The target is Cys-tRNA(Pro)/Cys-tRNA(Cys) deacylase.

Target sequence: MAKKKKLKKTLVDQILDKAKIAHESLDFNGLDGELPAGIERSSIFKTLALIGDKTGPLIGIVPITEHLSEKKFAKVSANKKVSMIPQKDLEKTTGYIHGANNPVGIRQRHNFPIYIDQVALEMGQMIVSAGELKRSIRIDSQVLADFVSADFADIKE

Starting nanobody, numbered sequentially along the chain: QVQLVESGGGSAQPGGSLRLSCAVSGSISNIVLMGWFRQAPGKQRELVARILSRSGKTNYADSVKGRFTISRDNGWNTVYLQSNSLKPEDSAVYYCNVLVFYKPTLESDDYWGQGTQVTVSS

Every structure and binding outcome here comes from computation rather than experiment.

## Positions 106 and 108

Is changing the binder's Leu106 to Asn and Ser108 to Gly a downgrade from the current lead, our starting design? Yes, a large predicted downgrade, with no reliable bound structure.

Both residues sit in CDR3. Leu106 rests against the target's Phe28 and Leu35, while Ser108 hydrogen-bonds to its Lys46 and Ile64 backbone. Asn is less hydrophobic and Gly has no hydroxyl, so either loss could matter.

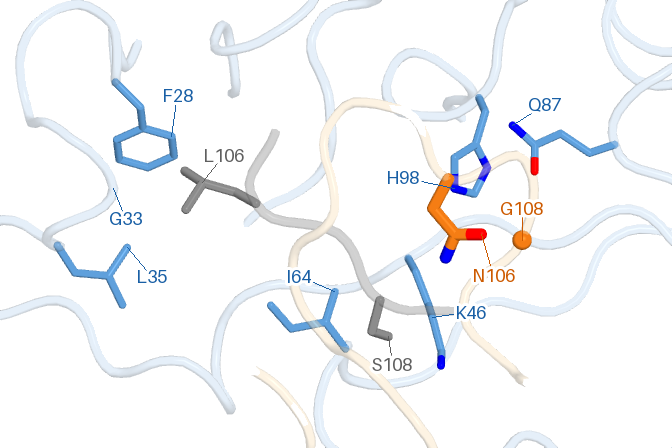
Leu106 to Asn and Ser108 to Gly overlaid on the earlier pose, with old side chains gray, new ones orange and target residues, including Phe28, Leu35 and Lys46, blue. Only one of the repeated predictions is pictured each time, with dashes for its possible hydrogen bonds; some don't hold up in repeat predictions, and the text doesn't count them.

## Positions 101 and 108

Does the binder hold more tightly with Phe101 to Trp and Ser108 to Gln? No, far less tightly in the prediction, which finds no dependable pose.

CDR3's Phe101 lies against the target's Arg41 and Ile64. Both replacements are bigger, and may crowd places that suit a single ring and a small hydroxyl.

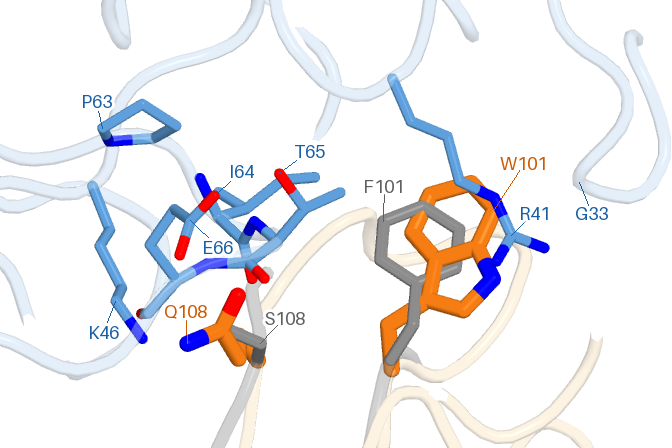
Phe101 to Trp and Ser108 to Gln on the earlier pose, near target Arg41, Lys46 and Ile64.

## Positions 99, 105 and 108

Does the binder attach better after Leu99 to Ile, Thr105 to Asp and Ser108 to Lys? No, it is predicted to attach much less well, and its placement is uncertain.

In CDR3, Leu99 touches the target's Thr65, Glu66 and His67, while Thr105 has no consistent partner. Lys108 would put a positive charge near the target's Lys46, one plausible problem among the three edits.

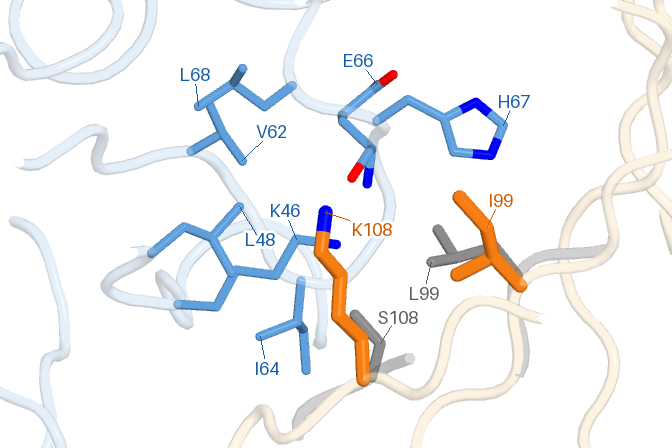
Leu99 to Ile and Ser108 to Lys on the earlier pose, near target Lys46, Glu66 and His67.

## Positions 101 and 110

What happens with Phe101 to Tyr and Asp110 to Gly? Predicted binding drops sharply, leaving no trustworthy pose.

Tyr adds a hydroxyl to the ring beside the target's Arg41 and Ile64. Gly removes a CDR3 hydrogen bond to the target's His67 and may loosen the loop.

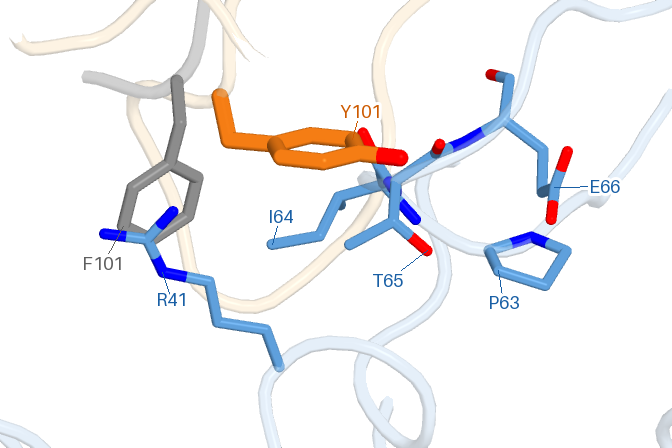
Phe101 to Tyr on the earlier pose, near target Arg41 and Ile64.

## Positions 50 and 103

Do Arg50 to Asn and Lys103 to Gln strengthen or weaken the complex? They weaken it greatly in the model, which cannot place the binder with confidence.

Gln removes a CDR3 positive charge near the target's Arg41, which looks helpful. But CDR2's Arg50 forms a salt bridge with the target's Glu66, and short, neutral Asn cannot replace it.

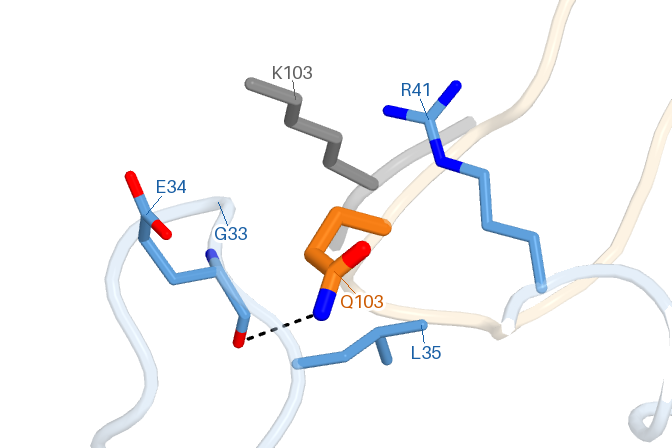
Lys103 to Gln, with target Gly33, Glu34, Leu35 and Arg41.

## Positions 99 and 109

Should Leu99 to Phe with Asp109 to Glu count as a downgrade? Yes, a severe predicted one, without a convincing pose.

Phe may be too bulky for Leu99's place against the target's Thr65 to His67 loop. Glu keeps the charge of CDR3's Asp109 but adds length, possibly disturbing its hydrogen bond to the target's His98.

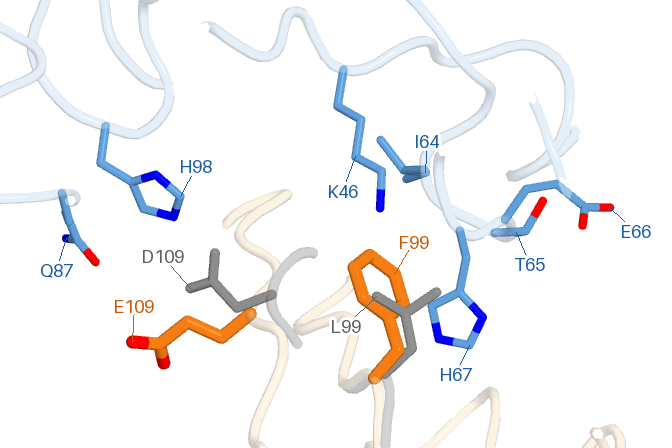
Leu99 to Phe and Asp109 to Glu on the earlier pose, near target Glu66, His67 and His98.

## Positions 50 and 109

Do Arg50 to His and Asp109 to His give a tighter grip? No, the predicted grip is far looser, and no clear pose emerges.

His is shorter than Arg and usually neutral, a poor substitute in the salt bridge to the target's Glu66. The acid facing the target's His98 disappears too, so the cause stays open.

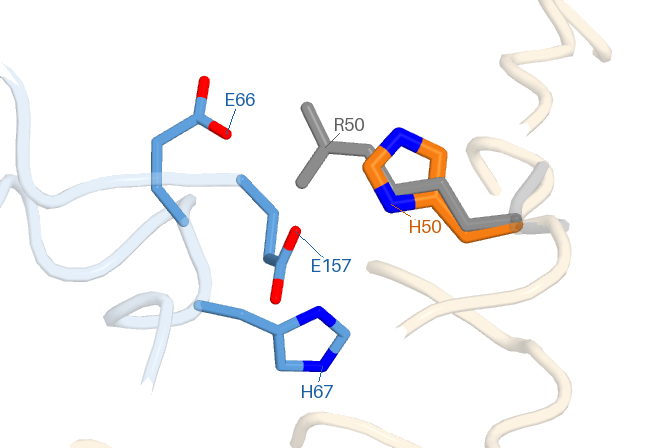
Arg50 to His on the earlier pose, near target Glu66, His67 and Glu157.

## Positions 53, 103 and 109

Is attachment better with Ser53 to Arg, Lys103 to Asp and Asp109 to Ala? No, it is predicted to be much poorer, with no settled bound arrangement.

Asp103 ought to suit the target's nearby Arg41. However, Ala109 cannot keep the side-chain hydrogen bond to the target's His98, and Arg53 adds bulk and charge at a CDR2 position that had no regular contact.

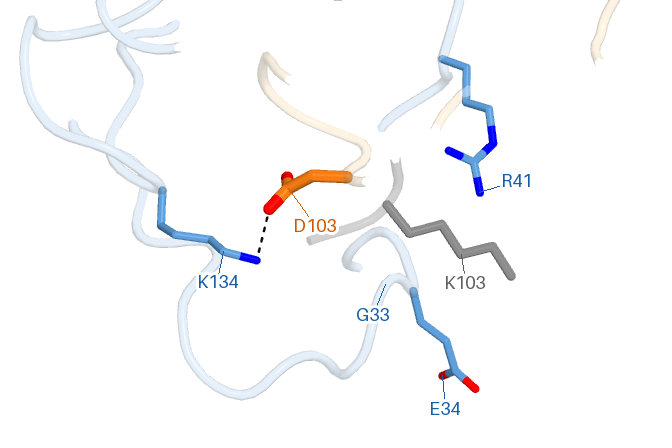
Lys103 to Asp, with target Gly33, Glu34 and Arg41.

## Positions 30 and 103

How does binding respond to Asn30 to Asp and Lys103 to Leu? Predicted binding increases, and this design becomes the current lead.

CDR1's position 30, previously without a steady partner, now forms a salt bridge with Arg41 on a target helix. Leu103 removes a like charge near that arginine and extends contact from the target's Gly33 to Glu34 and Leu35. Both edits suit Arg41's charge, so either may contribute, although the binder's Gln44 and Leu99 give up some packing.

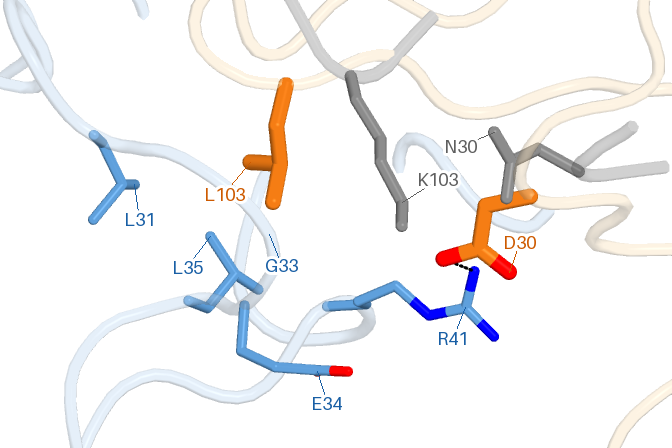
Asn30 to Asp and Lys103 to Leu, with target Gly33, Glu34, Leu35 and Arg41.

## Positions 54 and 103

Is the complex stronger or weaker with Arg54 to Lys and Leu103 to Val? Neither: predicted binding is about the same, and the current lead stays.

CDR2's position 54 remains positive near the target's Arg41. Val103 keeps Leu's partners and also touches the target's Leu31. The binder's Ser108 gains a backbone hydrogen bond to the target's His98 while Asp30 loses its salt bridge, so gains and losses may cancel.

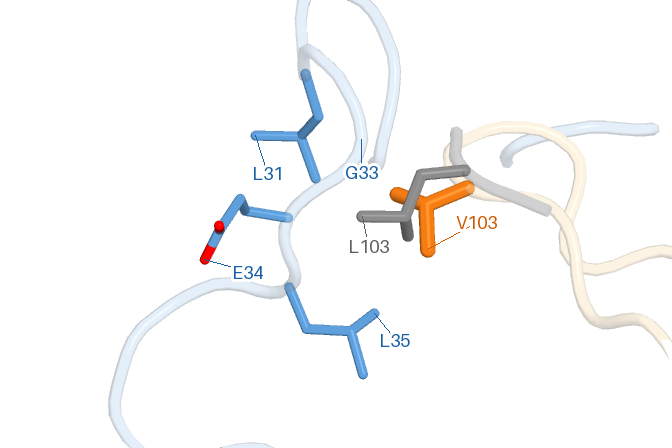
Leu103 to Val, with target Leu31, Gly33, Glu34 and Leu35.

## Positions 101 and 106

Are Phe101 to Tyr and Leu106 to Gly a step down? Yes, a steep one by prediction, with no credible pose.

In the current lead, Phe101 meets the target's Leu35, Arg41 and Ile64, and Leu106 meets its Phe28 and Ile44. Gly strips away that second hydrophobic contact. Tyr101 again appears in a poor design, but again with another edit.

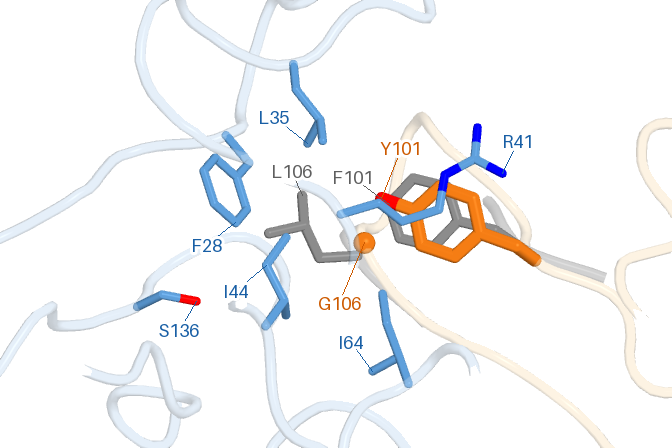
Phe101 to Tyr and Leu106 to Gly, with target Phe28, Leu35, Arg41 and Ile64.

## Positions 52 and 105

Does the nanobody bind more tightly with Leu52 to Phe and Thr105 to Val? Yes, more tightly as modelled, and both edits join the current lead.

CDR2's position 52 goes from no stable contact to grazing the target's Thr65 and Glu66. Position 105 trades a faint touch on the target's Lys134 for one on Gly99. These light contacts hardly explain the gain. Elsewhere, the binder's Gln44 regains packing against the target's Glu70 and Lys71, and Arg50 replaces Asp110 as a hydrogen-bond partner of the target's His67.

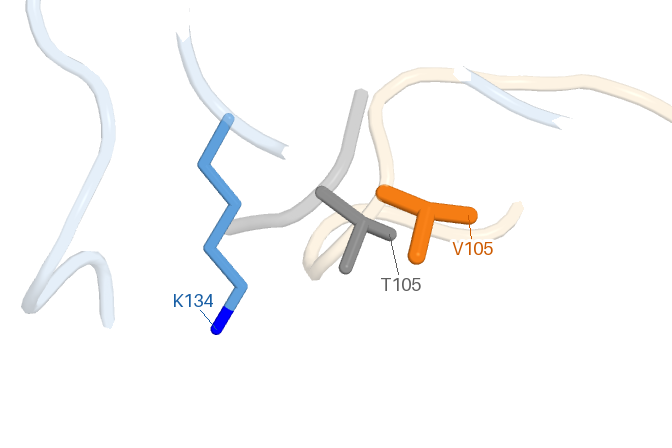
Thr105 to Val, with target Lys134.

## Positions 104 and 109

Do Pro104 to Ser and Asp109 to Glu improve attachment? Yes, the binder is predicted to attach better, and both edits carry forward.

Position 104 only brushes the target's Lys134 before and after. Glu109 gives up Asp's hydrogen bond to the target's His98, lightly touching that residue and Gln87 instead. The edited contacts don't explain the result, though framework Gln44 gains contact with the target's Lys81 and Val82. Glu109's acceptance here points suspicion at Phe99 in their earlier pairing.

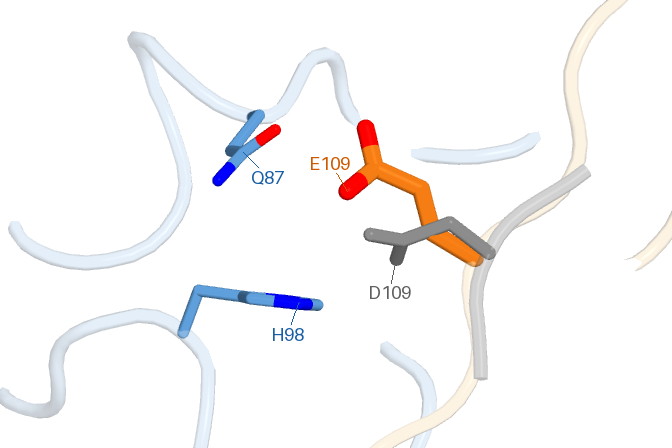
Asp109 to Glu, with target Gln87 and His98.

## Positions 102, 103 and 106

What follows from Tyr102 to Asp, Leu103 to Asp and Leu106 to Tyr? Computed binding increases, making this the current lead.

Leu106 had touched only the target's Phe28. Tyr106 also reaches Gly33, Glu34, Leu35 and Lys134, and hydrogen-bonds to the backbone of Gly33 and Glu34. A ring with a polar tip suits this mix of greasy side chains and exposed backbone, making it the likeliest contributor.

Asp103 keeps only the target's Gly33 from Leu's broader patch, and position 102 still has no lasting contact. The binder's Val105 also settles against the target's Gly99 and Leu133.

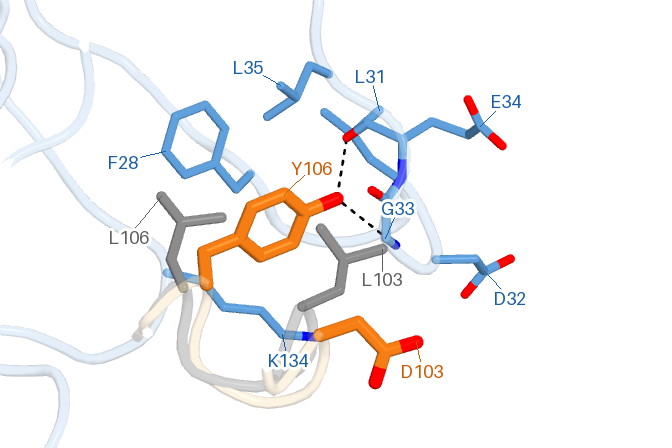
Leu103 to Asp and Leu106 to Tyr, with target Phe28, Gly33, Glu34, Leu35 and Lys134.

## Positions 33, 104 and 106

Do Leu33 to Gln, Ser104 to Arg and Tyr106 to Ser make the complex stronger or weaker? Much weaker, by prediction, with no reliable pose.

Ser106 is too small to span Tyr's patch. Gln33 makes CDR1's contact with the target's His67 polar, and Arg104 puts a positive charge near the target's Lys134. Any of these could hurt.

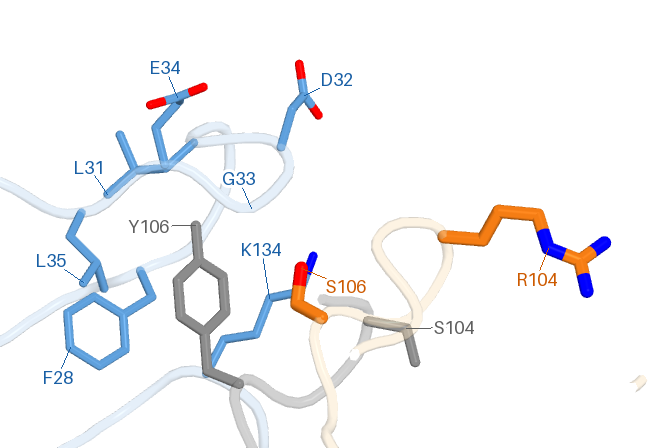
Ser104 to Arg and Tyr106 to Ser on the earlier pose, near target Phe28, Leu35 and Lys134.

## Positions 52 and 101

Would Phe52 to Asn with Phe101 to Gln be a downgrade? Yes, a major predicted downgrade, and the binding position becomes uncertain.

Both edits replace rings with polar amides. Phe52 only skims the target, so losing Phe101's fit against the target's Arg41 and Ile64 seems the likelier cause.

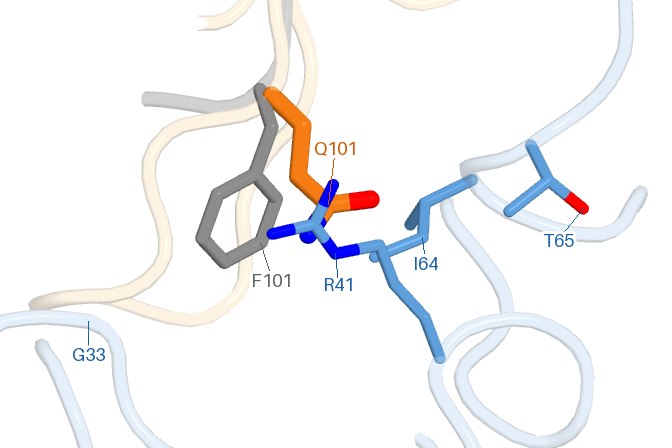
Phe101 to Gln on the earlier pose, near target Arg41 and Ile64.

## Positions 33 and 104

Is binding tighter with Leu33 to Tyr and Ser104 to Trp? No, it is expected to be far looser.

Neither ring finds a steady partner, whereas Leu33 touched the target's His67 and Ser104 grazed its Lys134. The binder's Arg50 and Asn97 lose their hydrogen bonds to His67, and Gln44 loses its bond to the target's Glu70. The added bulk may shift the whole binder.

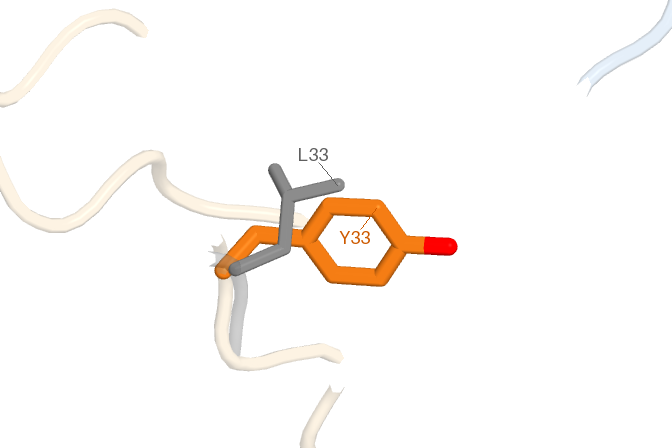
Leu33 to Tyr, with the old binder laid onto the new pose and no target residue close enough to draw.

## Positions 103 and 106

Does the binder attach better after Asp103 to Leu and Tyr106 to Asn? No, it is predicted to attach less well, so the current lead stays.

Position 103 touches the target's Gly33 either way. Asn106 keeps the target's Phe28 but loses Tyr's other contacts and backbone hydrogen bonds, which probably accounts for the decline.

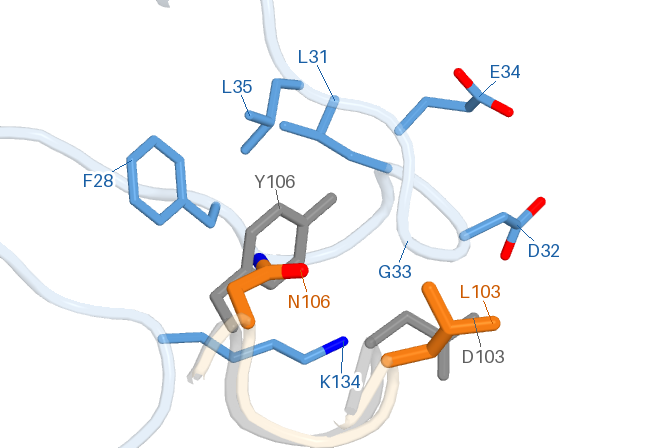
Asp103 to Leu and Tyr106 to Asn, with target Phe28, Gly33, Glu34, Leu35 and Lys134.

## What this target wants

The best design carries Asp30, Phe52, Asp102, Asp103, Ser104, Val105, Tyr106 and Glu109. Its predicted binding is far better than the start's, with a confidently modelled interface.

Final sequence: QVQLVESGGGSAQPGGSLRLSCAVSGSISDIVLMGWFRQAPGKQRELVARIFSRSGKTNYADSVKGRFTISRDNGWNTVYLQSNSLKPEDSAVYYCNVLVFDDSVYESEDYWGQGTQVTVSS

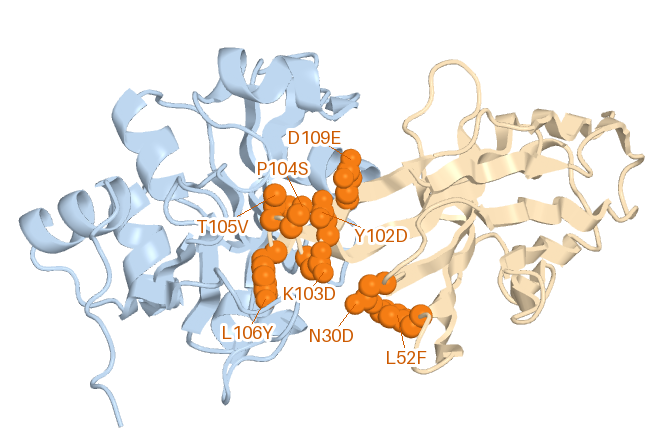
The final complex, with the target pale blue, the binder pale orange and side chains that differ from the start as orange spheres.

The predictions favor a CDR3 with Phe101 against the target's Arg41 and Ile64, a small hydroxyl at 108 for its Lys46 and Ile64 backbone, and Tyr106 across its Phe28 to Leu35 loop. Binder position 103 is more forgiving, accepting Leu, Val or Asp.

They also favor complementary charges: binder Asp30 with target Arg41, Arg50 with Glu66, and framework Arg45 and Glu46 with Glu70 and Lys71. Around the target's Glu66 and His67, they favor keeping the binder's Leu33 and Leu99 for packing and Asn97 for hydrogen bonding, with Gln44 bonding to the target's Glu70 nearby.

Because edits always came in groups, the warnings are inferences. The predictions argue against replacing the binder's Arg50, Leu99, Phe101 or Ser108, putting small side chains at 106, or adding bulk at 33 and 104.